Designing a nanobody against an Asgard VapC toxin, one substitution at a time

The target is a VapC family toxin from an Asgard archaeon, the toxin half of a type II toxin-antitoxin system. VapC toxins are typically enzymes that cut RNA.

Target sequence: MKLLLDTCVFNEKTLLSHLKELDSTKIQLYINSIIFLELGYIYFVRQKWNIFTTMLKELRIKNEDITKSIAERAVRASIAFKDSEEGASYYFRDCLIGATAELQKMILITRNVEDFTWLPKDSCLTPDQILKNLK

The site is rich in acid. D6, E38, E85, E86, D94, E114 and D115 all lie within it, interrupted by the basic residues R46, R93 and R111. Y90, Y91, I42 and V113 add aromatic and greasy surface.

The binder is a nanobody, numbered here sequentially along its chain rather than by an antibody scheme.

Starting nanobody: QVKLEESGGGLVQAGRSLRLSCAASEHKVMRNPLGWFRQAPGKERESVAVITRRGGDTSYADSVKGRFTISRDNAKKTLYLQMNSLKPEDTAVYYCAALDRHSQLPESWGQGTQVTVSS

Co-folded model of the target and the binder:
């Protein structure tokens, strides 16, 4: 089972504690390049880069590149937001994250489920929802 | 400049209820997740409750689950915290915050409102 962890998940202490203890042969944890950038920025400006890299290693986080195919899928997903108050570009990061999850057959874990309604129902879960599945 | 202003704090007996409000100066603040935080004397500020941009999901600290309810009214630019079955341990300055949409870390804060729960 492959989980893509959105940026906000890294503030979910209970979930991270459970994920750290999981059997890595059965559950694999991912971030993509945008999530890496967002997390990395937070730790870098706080002068805690070594803590960031250690955290990723301890969680056995794999990095998933954003390919042209993922970007093309994200373009198509962005149509869902063309008439939004914020405009489609406001959602480009969500489109890339969701497209990564969809094309790489990952379950996206996020607090921002409202921005991923274009994904299949079972492919986007909150931290509380995935915790129930792990127990 | 974005301004958040809490109200509704005060002195209350244990077991009673209190409702906090937080008014945002600008509608654009309501495009963010919002949260309530608290800080007791000599302690670090801690998360109490968080609510998504449109209110579809909420999360709570374990110490307040089942007693506190966060809600928001985007049309009124207002965030609420209903605090039931108050305990002396709930005594703190309560802050509302607008959270970064992606990390959900606080980006802007209100000035706080004191809640004191007497035995």
């Amino acid at each position: 089972m492959k989980l893509l962890l959105d940026t906000c998940v890294f503030n979910e202490k209970t979930l991270l504690s459970h994920l750290k203890e999981l059997d890595s042969t059965k559950i694999q944890l991912y971030i993509n390049s945008i999530i890496f950038l967002e997390l990395g920025y937070i730790y870098f400006v706080r002068q805690k880069w070594n803590i960031f890299t250690t955290m990723l290693k301890e969680l056995r986080i794999k990095n998933e590149d954003i390919t042209k195919s993922i970007a093309e899928r994200a373009v198509r997903a962005s149509i869902a937001f063309k008439d939004s108050e914020e405009g489609a570009s406001y959602y480009f990061r969500d489109c890339l994250i969701g497209a990564t999850a969809e094309l790489q057959k990952m379950i996206l874990i996020t607090r921002n489920v409202e921005d991923f309604t274009w994904l299949p129902k079972d492919s986007c879960l909150t931290p509380d929802q995935i915790l129930k599945n792990l127990k | 400049q974005v301004k958040l202003e809490e109200s509704g704090g005060g002195l209350v007996q244990a077991g009673r209820s209190l409702r906090l409000s937080c008014a945002a100066s600008e509608h654009k603040v309501m495009r963010n997740p919002l949260g309530w935080f608290r800080q007791a004397p000599g302690k670090e500020r801690e998360s109490v409750a968080v609510i998504t941009r449109r209110g579809g999901d909420t999360s709570y600290a374990d110490s307040v689950k089942g007693r506190f309810t966060i809600s928001r009214d985007n049309a009124k630019k207002t965030l609420y915290l209903q605090m039931n079955s108050l305990k002396p341990e709930d005594t703190a300055v309560y802050y509302c915050a607008a959270l970064d949409r992606h990390s959900q870390l606080p980006e802007s804060w209100g000035q706080g409102t004191q809640v004191t729960v007497s035995s």

In CDR1, its R31 pairs with the target's E85. In CDR2, R53 reaches E86, D115 and Y91, while T52 and the backbone of residues 54 to 56 hydrogen-bond to E114. In CDR3, R101 meets Y90, D94, D115 and N112, and residues 102 to 105 run along C8, N11, E38 and I42. The structures and outcomes below are all computed; nothing here has been measured in a lab.

Each mutant is compared with the parent, meaning the best design so far.

What happens with H to R at position 102, in CDR3 of the starting nanobody?

Result: The mutant is much more likely to bind, by the model, and becomes the new parent. H102 touches E38 and R93 and pairs backbone to backbone with C8. R102 keeps the backbone pairing and adds salt bridges to D6, E38 and D94. A full positive charge probably suits this acidic pocket better than histidine, which is often neutral.

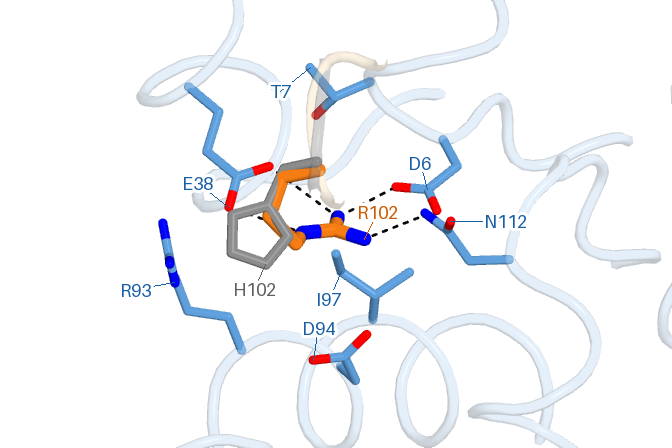
H102R with target residues including D6, E38, R93 and D94; the old side chain is gray, the new one orange and the target's residues blue. In every panel, a dashed line is a polar contact in that particular model; a bond that most other predictions lack is treated as absent in the text.

Does D to S at position 57, in CDR2, change anything?

Result: The mutant is predicted to bind about as well as the parent, which stays in place. D57 makes only light contact with R111, V113, E114 and T126, and S57 keeps most of that. With so little resting on this side chain, a small polar replacement plausibly costs little.

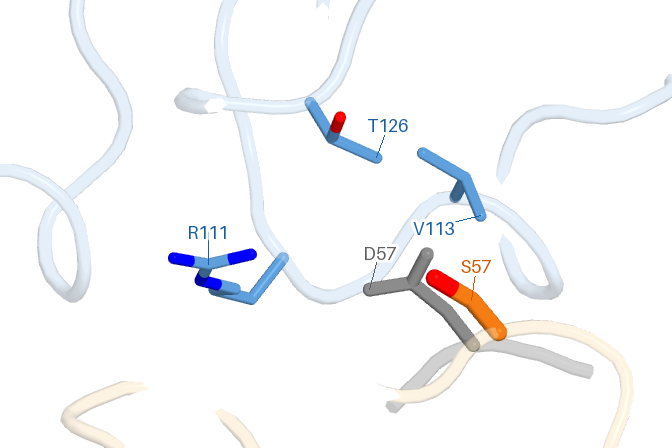
D57S beside the target's R111, V113 and T126.

What about a double mutant, G to I at position 56 in CDR2 and Q to E at position 104 in CDR3?

Result: By the model, it is neither more nor less likely to bind, and the parent stays. I56 keeps the backbone hydrogen bond to E114 and adds side-chain contact there. E104 swaps a hydrogen bond to N112 for a salt bridge with R111, but also brings its negative charge near the target's E12. These gains and losses may cancel, though the pair can't show what each substitution does alone.

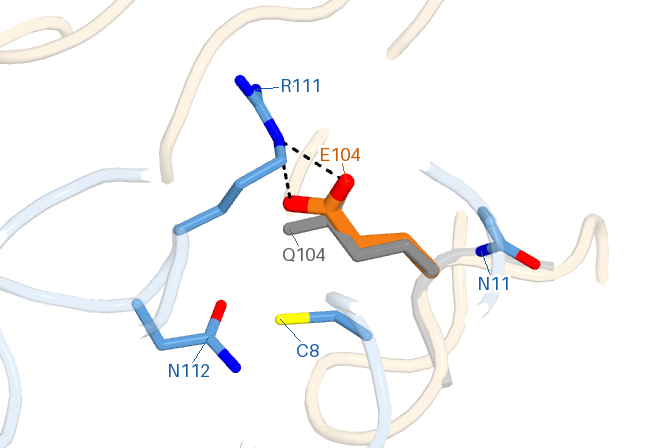
Q104E with the target's C8, N11, R111 and N112.

How does P to S at position 33, in CDR1, fare together with D to S at position 57?

Result: This mutant is predicted to bind worse, so the parent is kept. P33 lightly touches N112, and S33 loses that contact. Elsewhere R53 loses its contact with Y91, and L105 its contact with I42. Since D57S alone made no difference in this same parent, the cost likely comes from P33S or from the combination.

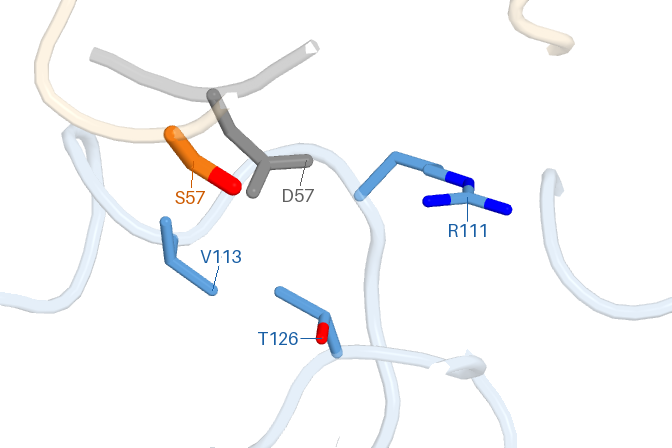
D57S, from the double mutant, beside the target's R111, V113 and T126.

Next, what do R to Y at position 54 in CDR2 and S to N at position 103 in CDR3 do together?

Result: The double mutant is more likely to bind, by the model, and both substitutions carry forward in the new parent. Y54 gives up a salt bridge with D115 but keeps its backbone hydrogen bond and its contact with E114. N103 keeps the backbone hydrogen bond to N11 and gains contact with I42. R53 now pairs with E85 instead of D115. The larger N103 side chain may help fill space near I42, but the trial can't divide the credit.

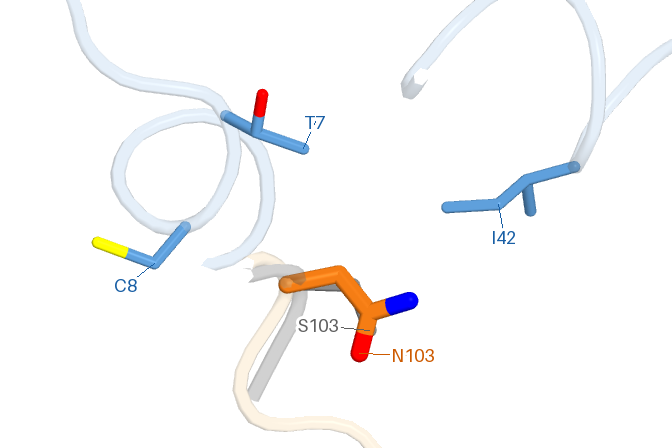
S103N with the target's T7, C8 and I42.

Is a positive charge at position 54 useful now? The mutant is Y to K.

Result: It is predicted to bind worse, and the parent stays. K54 keeps the same contacts with E114 as Y54. The change shows up next door, where R53 trades its links to E85, E86 and Y91 for a salt bridge with D115. A second positive charge beside R53 may disturb that arrangement.

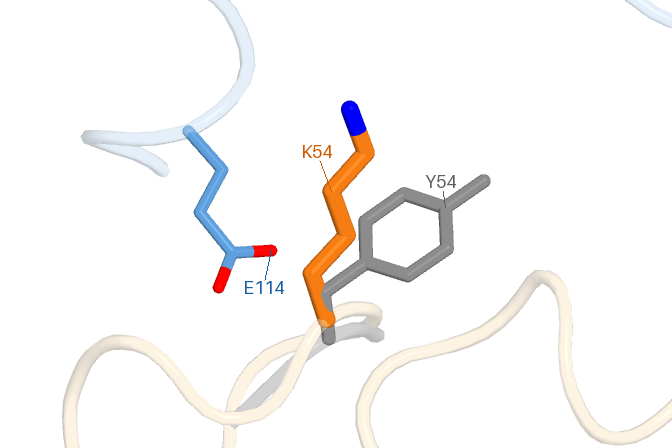
Y54K beside the target's E114.

What does Q to E at position 104 do on its own?

Result: The mutant is less likely to bind, by the model, so Q104 remains. As in the earlier double mutant, E104 gains a salt bridge with R111, loses the hydrogen bond to N112 and sits near E12. Repulsion from E12, plus the lost hydrogen bond, may outweigh the new salt bridge.

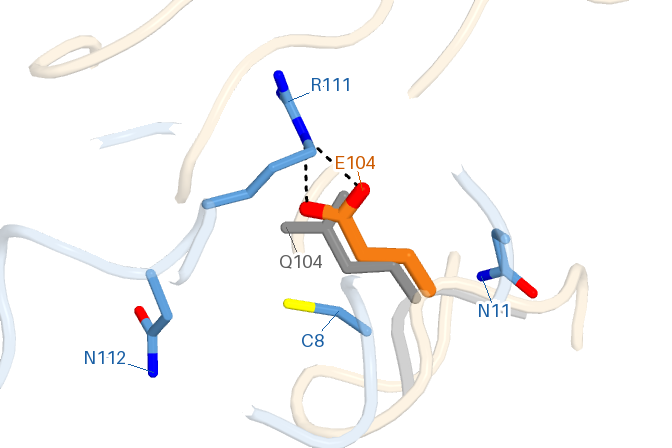
Q104E alone, with the target's C8, N11, R111 and N112.

And Q to E at position 104 combined with N to T at position 103?

Result: Predicted binding is far worse, and the parent stays. T103 still touches I42 but loses the backbone hydrogen bond to N11, while E104 again trades N112 for R111. In CDR2, the T52 and Y54 hydrogen bonds to E114 disappear, as does the R53 salt bridge with E85. The damage reaches well beyond the two altered residues, and the pair alone doesn't say which one causes it.

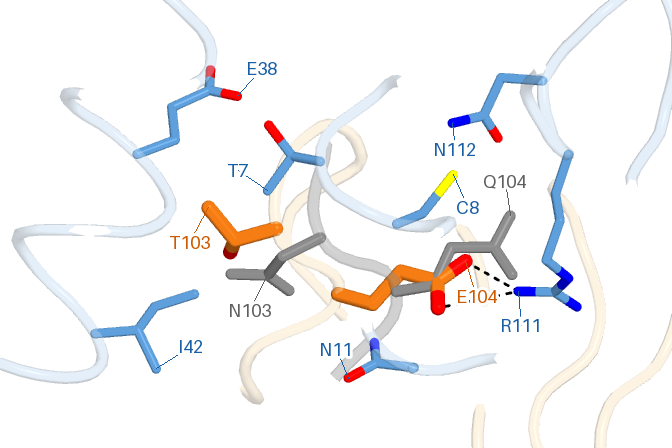
N103T and Q104E with target residues including C8, N11, I42, R111 and N112.

What if N to T at position 103 is made alone?

Result: The mutant is predicted to bind worse than the parent, which is kept. T103 retains both the backbone hydrogen bond to N11 and the contact with I42, so the listed contacts don't explain the drop. Threonine does lack asparagine's amide group, which may matter in some way the contacts miss.

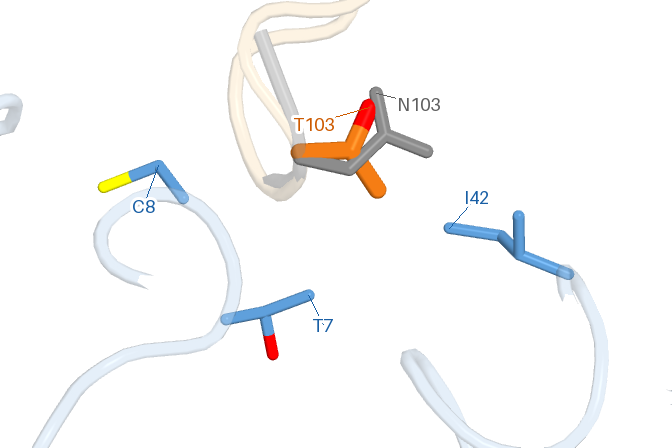
N103T with the target's T7, C8 and I42.

Does D to S at position 57 behave differently in this newer parent?

Result: By the model, the mutant is about as likely to bind, and the parent stays. D57 now forms a salt bridge with R111, and S57 gives it up for light contact with V113, E114 and T126. That salt bridge seems to add little, perhaps because it is exposed to water.

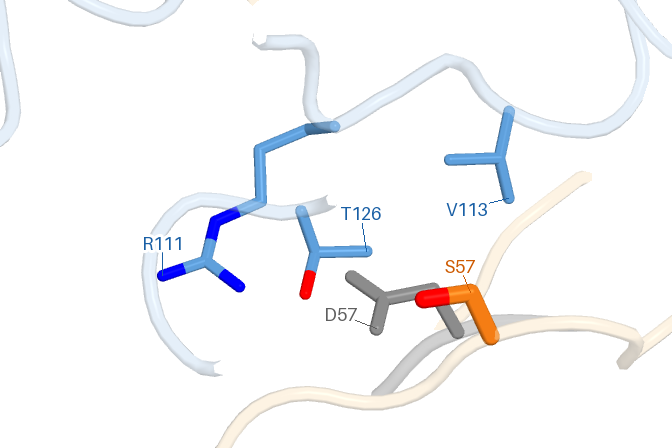
D57S in the newer parent, beside the target's R111, V113 and T126.

Could an aromatic residue serve at position 102? The mutant is R to Y.

Result: It is much less likely to bind, by the model, and R102 stays. Y102 keeps the backbone pairing with C8 and touches E38 and R93, but the salt bridges to D6, E38 and D94 are gone. The neighboring R101 also loses its hydrogen bonds to Y90. Tyrosine has no positive charge to offer these acids, which fits the result of H102R.

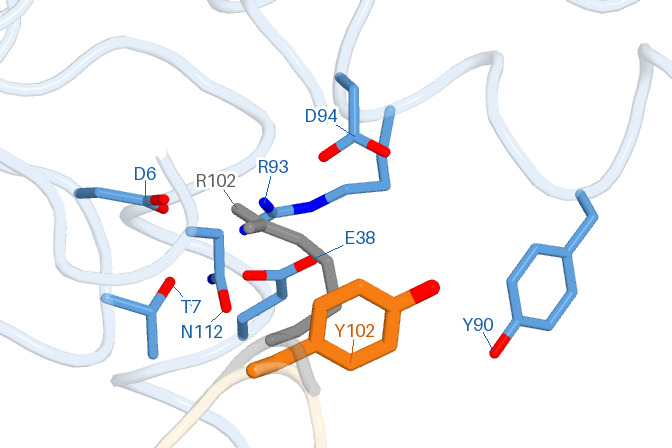
R102Y with target residues including D6, E38, Y90, R93 and D94.

What do Q to E at position 104 and L to Y at position 105 do together in CDR3?

Result: The double mutant is predicted to bind worse, leaving the parent unchanged. Y105 extends L105's contact with N11 to I42 and R46, while E104 makes the same trade as before, near E12. Q104E alone also did worse, so the broader reach of Y105 evidently doesn't make up for it.

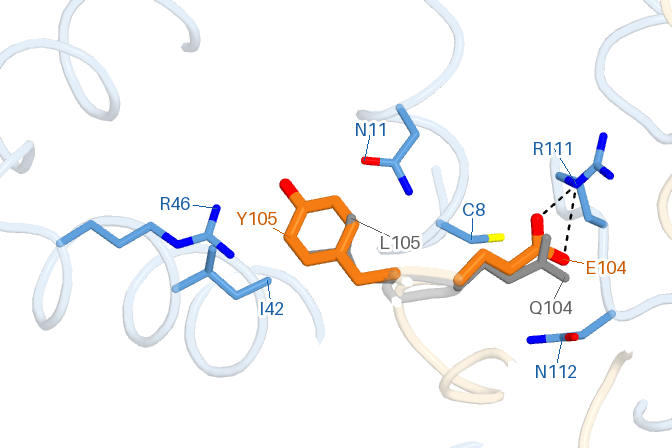
Q104E and L105Y with target residues including N11, I42, R46 and R111.

If serine is tolerated at position 57, is threonine? The mutant is D to T.

Result: This one is less likely to bind, by the model, and the parent stays. T57 loses the salt bridge with R111 but keeps light contacts around it. The lost charge is a poor explanation, since serine loses it too without a penalty. R102 also loses its backbone pairing with C8, which may contribute, but the contacts don't show why threonine would cause that.

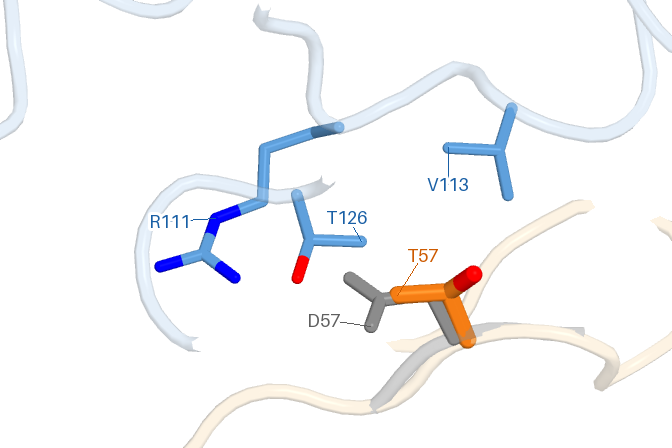
D57T beside the target's R111, V113 and T126.

What follows from T to G at position 52 in CDR2, paired with Q to E at position 104?

Result: The mutant is predicted to bind far worse, and the parent is kept. T52 hydrogen-bonds to E114 and rests against it; G52, with no side chain, does neither. The backbone hydrogen bonds from Y54 and G55 to E114 go too, along with the R53 salt bridge to E85. Q104E alone had a smaller cost, so losing the threonine probably adds to the harm.

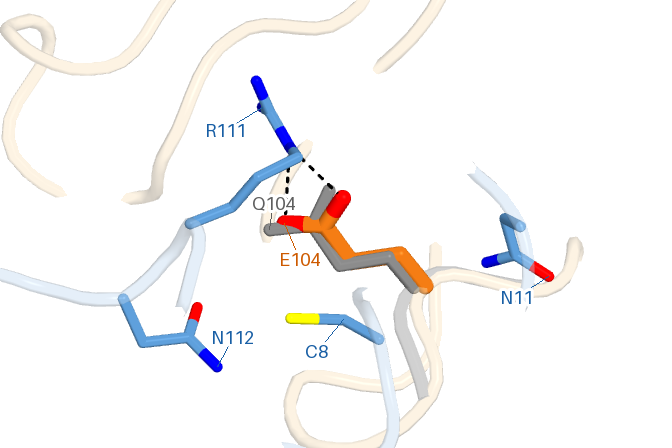
Q104E, from the double mutant, with the target's C8, N11, R111 and N112.

Can histidine replace arginine at position 53, in CDR2?

Result: The R to H mutant is much less likely to bind, by the model, so R53 stays. R53 forms salt bridges with E85 and E86 and a hydrogen bond to Y91. For H53 the model doesn't settle on a reliable placement, so its contacts can't be read. Histidine's shorter, often neutral side chain is likely a weak substitute opposite two acids.

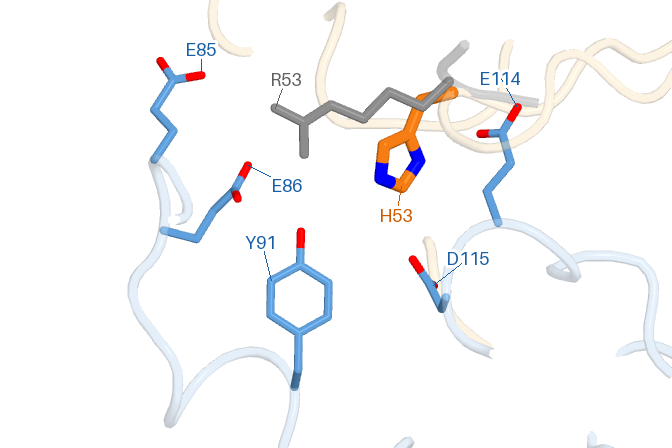
R53H laid onto the parent's pose, near the target's E85, E86, Y91, E114 and D115.

Finally, is there room for a side chain at position 55? The mutant is G to Q.

Result: Predicted binding is far worse, and the parent stays. G55 makes a backbone hydrogen bond to E114, whereas Q55 holds no lasting contact with the target. R53 also shifts from E85 and E86 to D115. The bulk of glutamine probably doesn't fit where the loop runs close to E114.

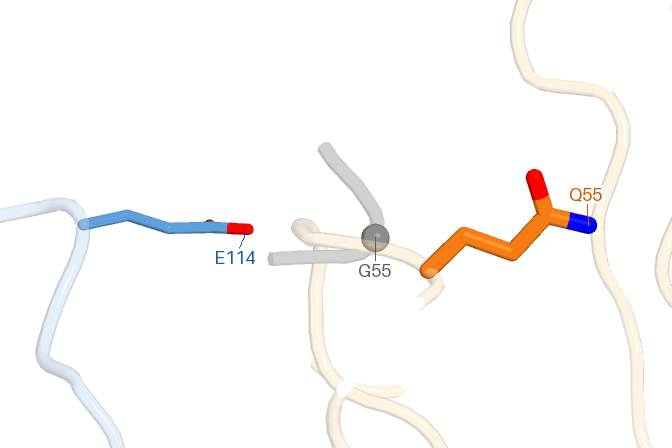
G55Q beside the target's E114.

The best design overall is therefore the parent that emerged from R54Y and S103N, which also carries H102R. It is predicted to bind far better than the starting nanobody, though the model is only moderately confident in its interface.

Final nanobody: QVKLEESGGGLVQAGRSLRLSCAASEHKVMRNPLGWFRQAPGKERESVAVITRYGGDTSYADSVKGRFTISRDNAKKTLYLQMNSLKPEDTAVYYCAALDRRNQLPESWGQGTQVTVSS

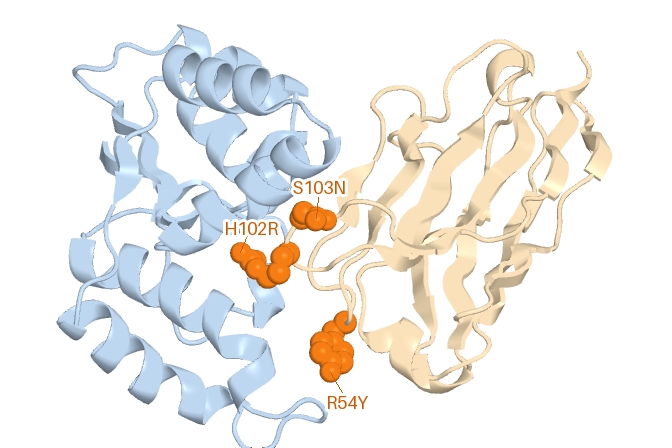
The whole final complex, with the target pale blue, the nanobody pale orange and the side chains that differ from the start shown as orange spheres.

What does this target want from a binder? Above all, the predictions favor positive charge facing its acids. Position 102 wants arginine, near D6, E38 and D94; histidine and tyrosine both do worse. Position 53 also favors arginine, facing E85 and E86. R31 and R101 make similar contacts but were never varied, so their importance is only inferred.

Around E114, the predictions favor a close-fitting CDR2 loop, with glycine at position 55 and probably threonine at 52. Tyrosine is preferred to lysine at position 54, so extra positive charge doesn't help everywhere. Position 57 is more forgiving: serine matches aspartate, but threonine does not.

In CDR3, asparagine is favored over threonine at position 103, while its advantage over serine was seen only alongside R54Y. Position 104 favors neutral glutamine, which can reach N112. Glutamate there is best avoided: it gains R111 but sits near E12, and it never improved a design, alone or in combination.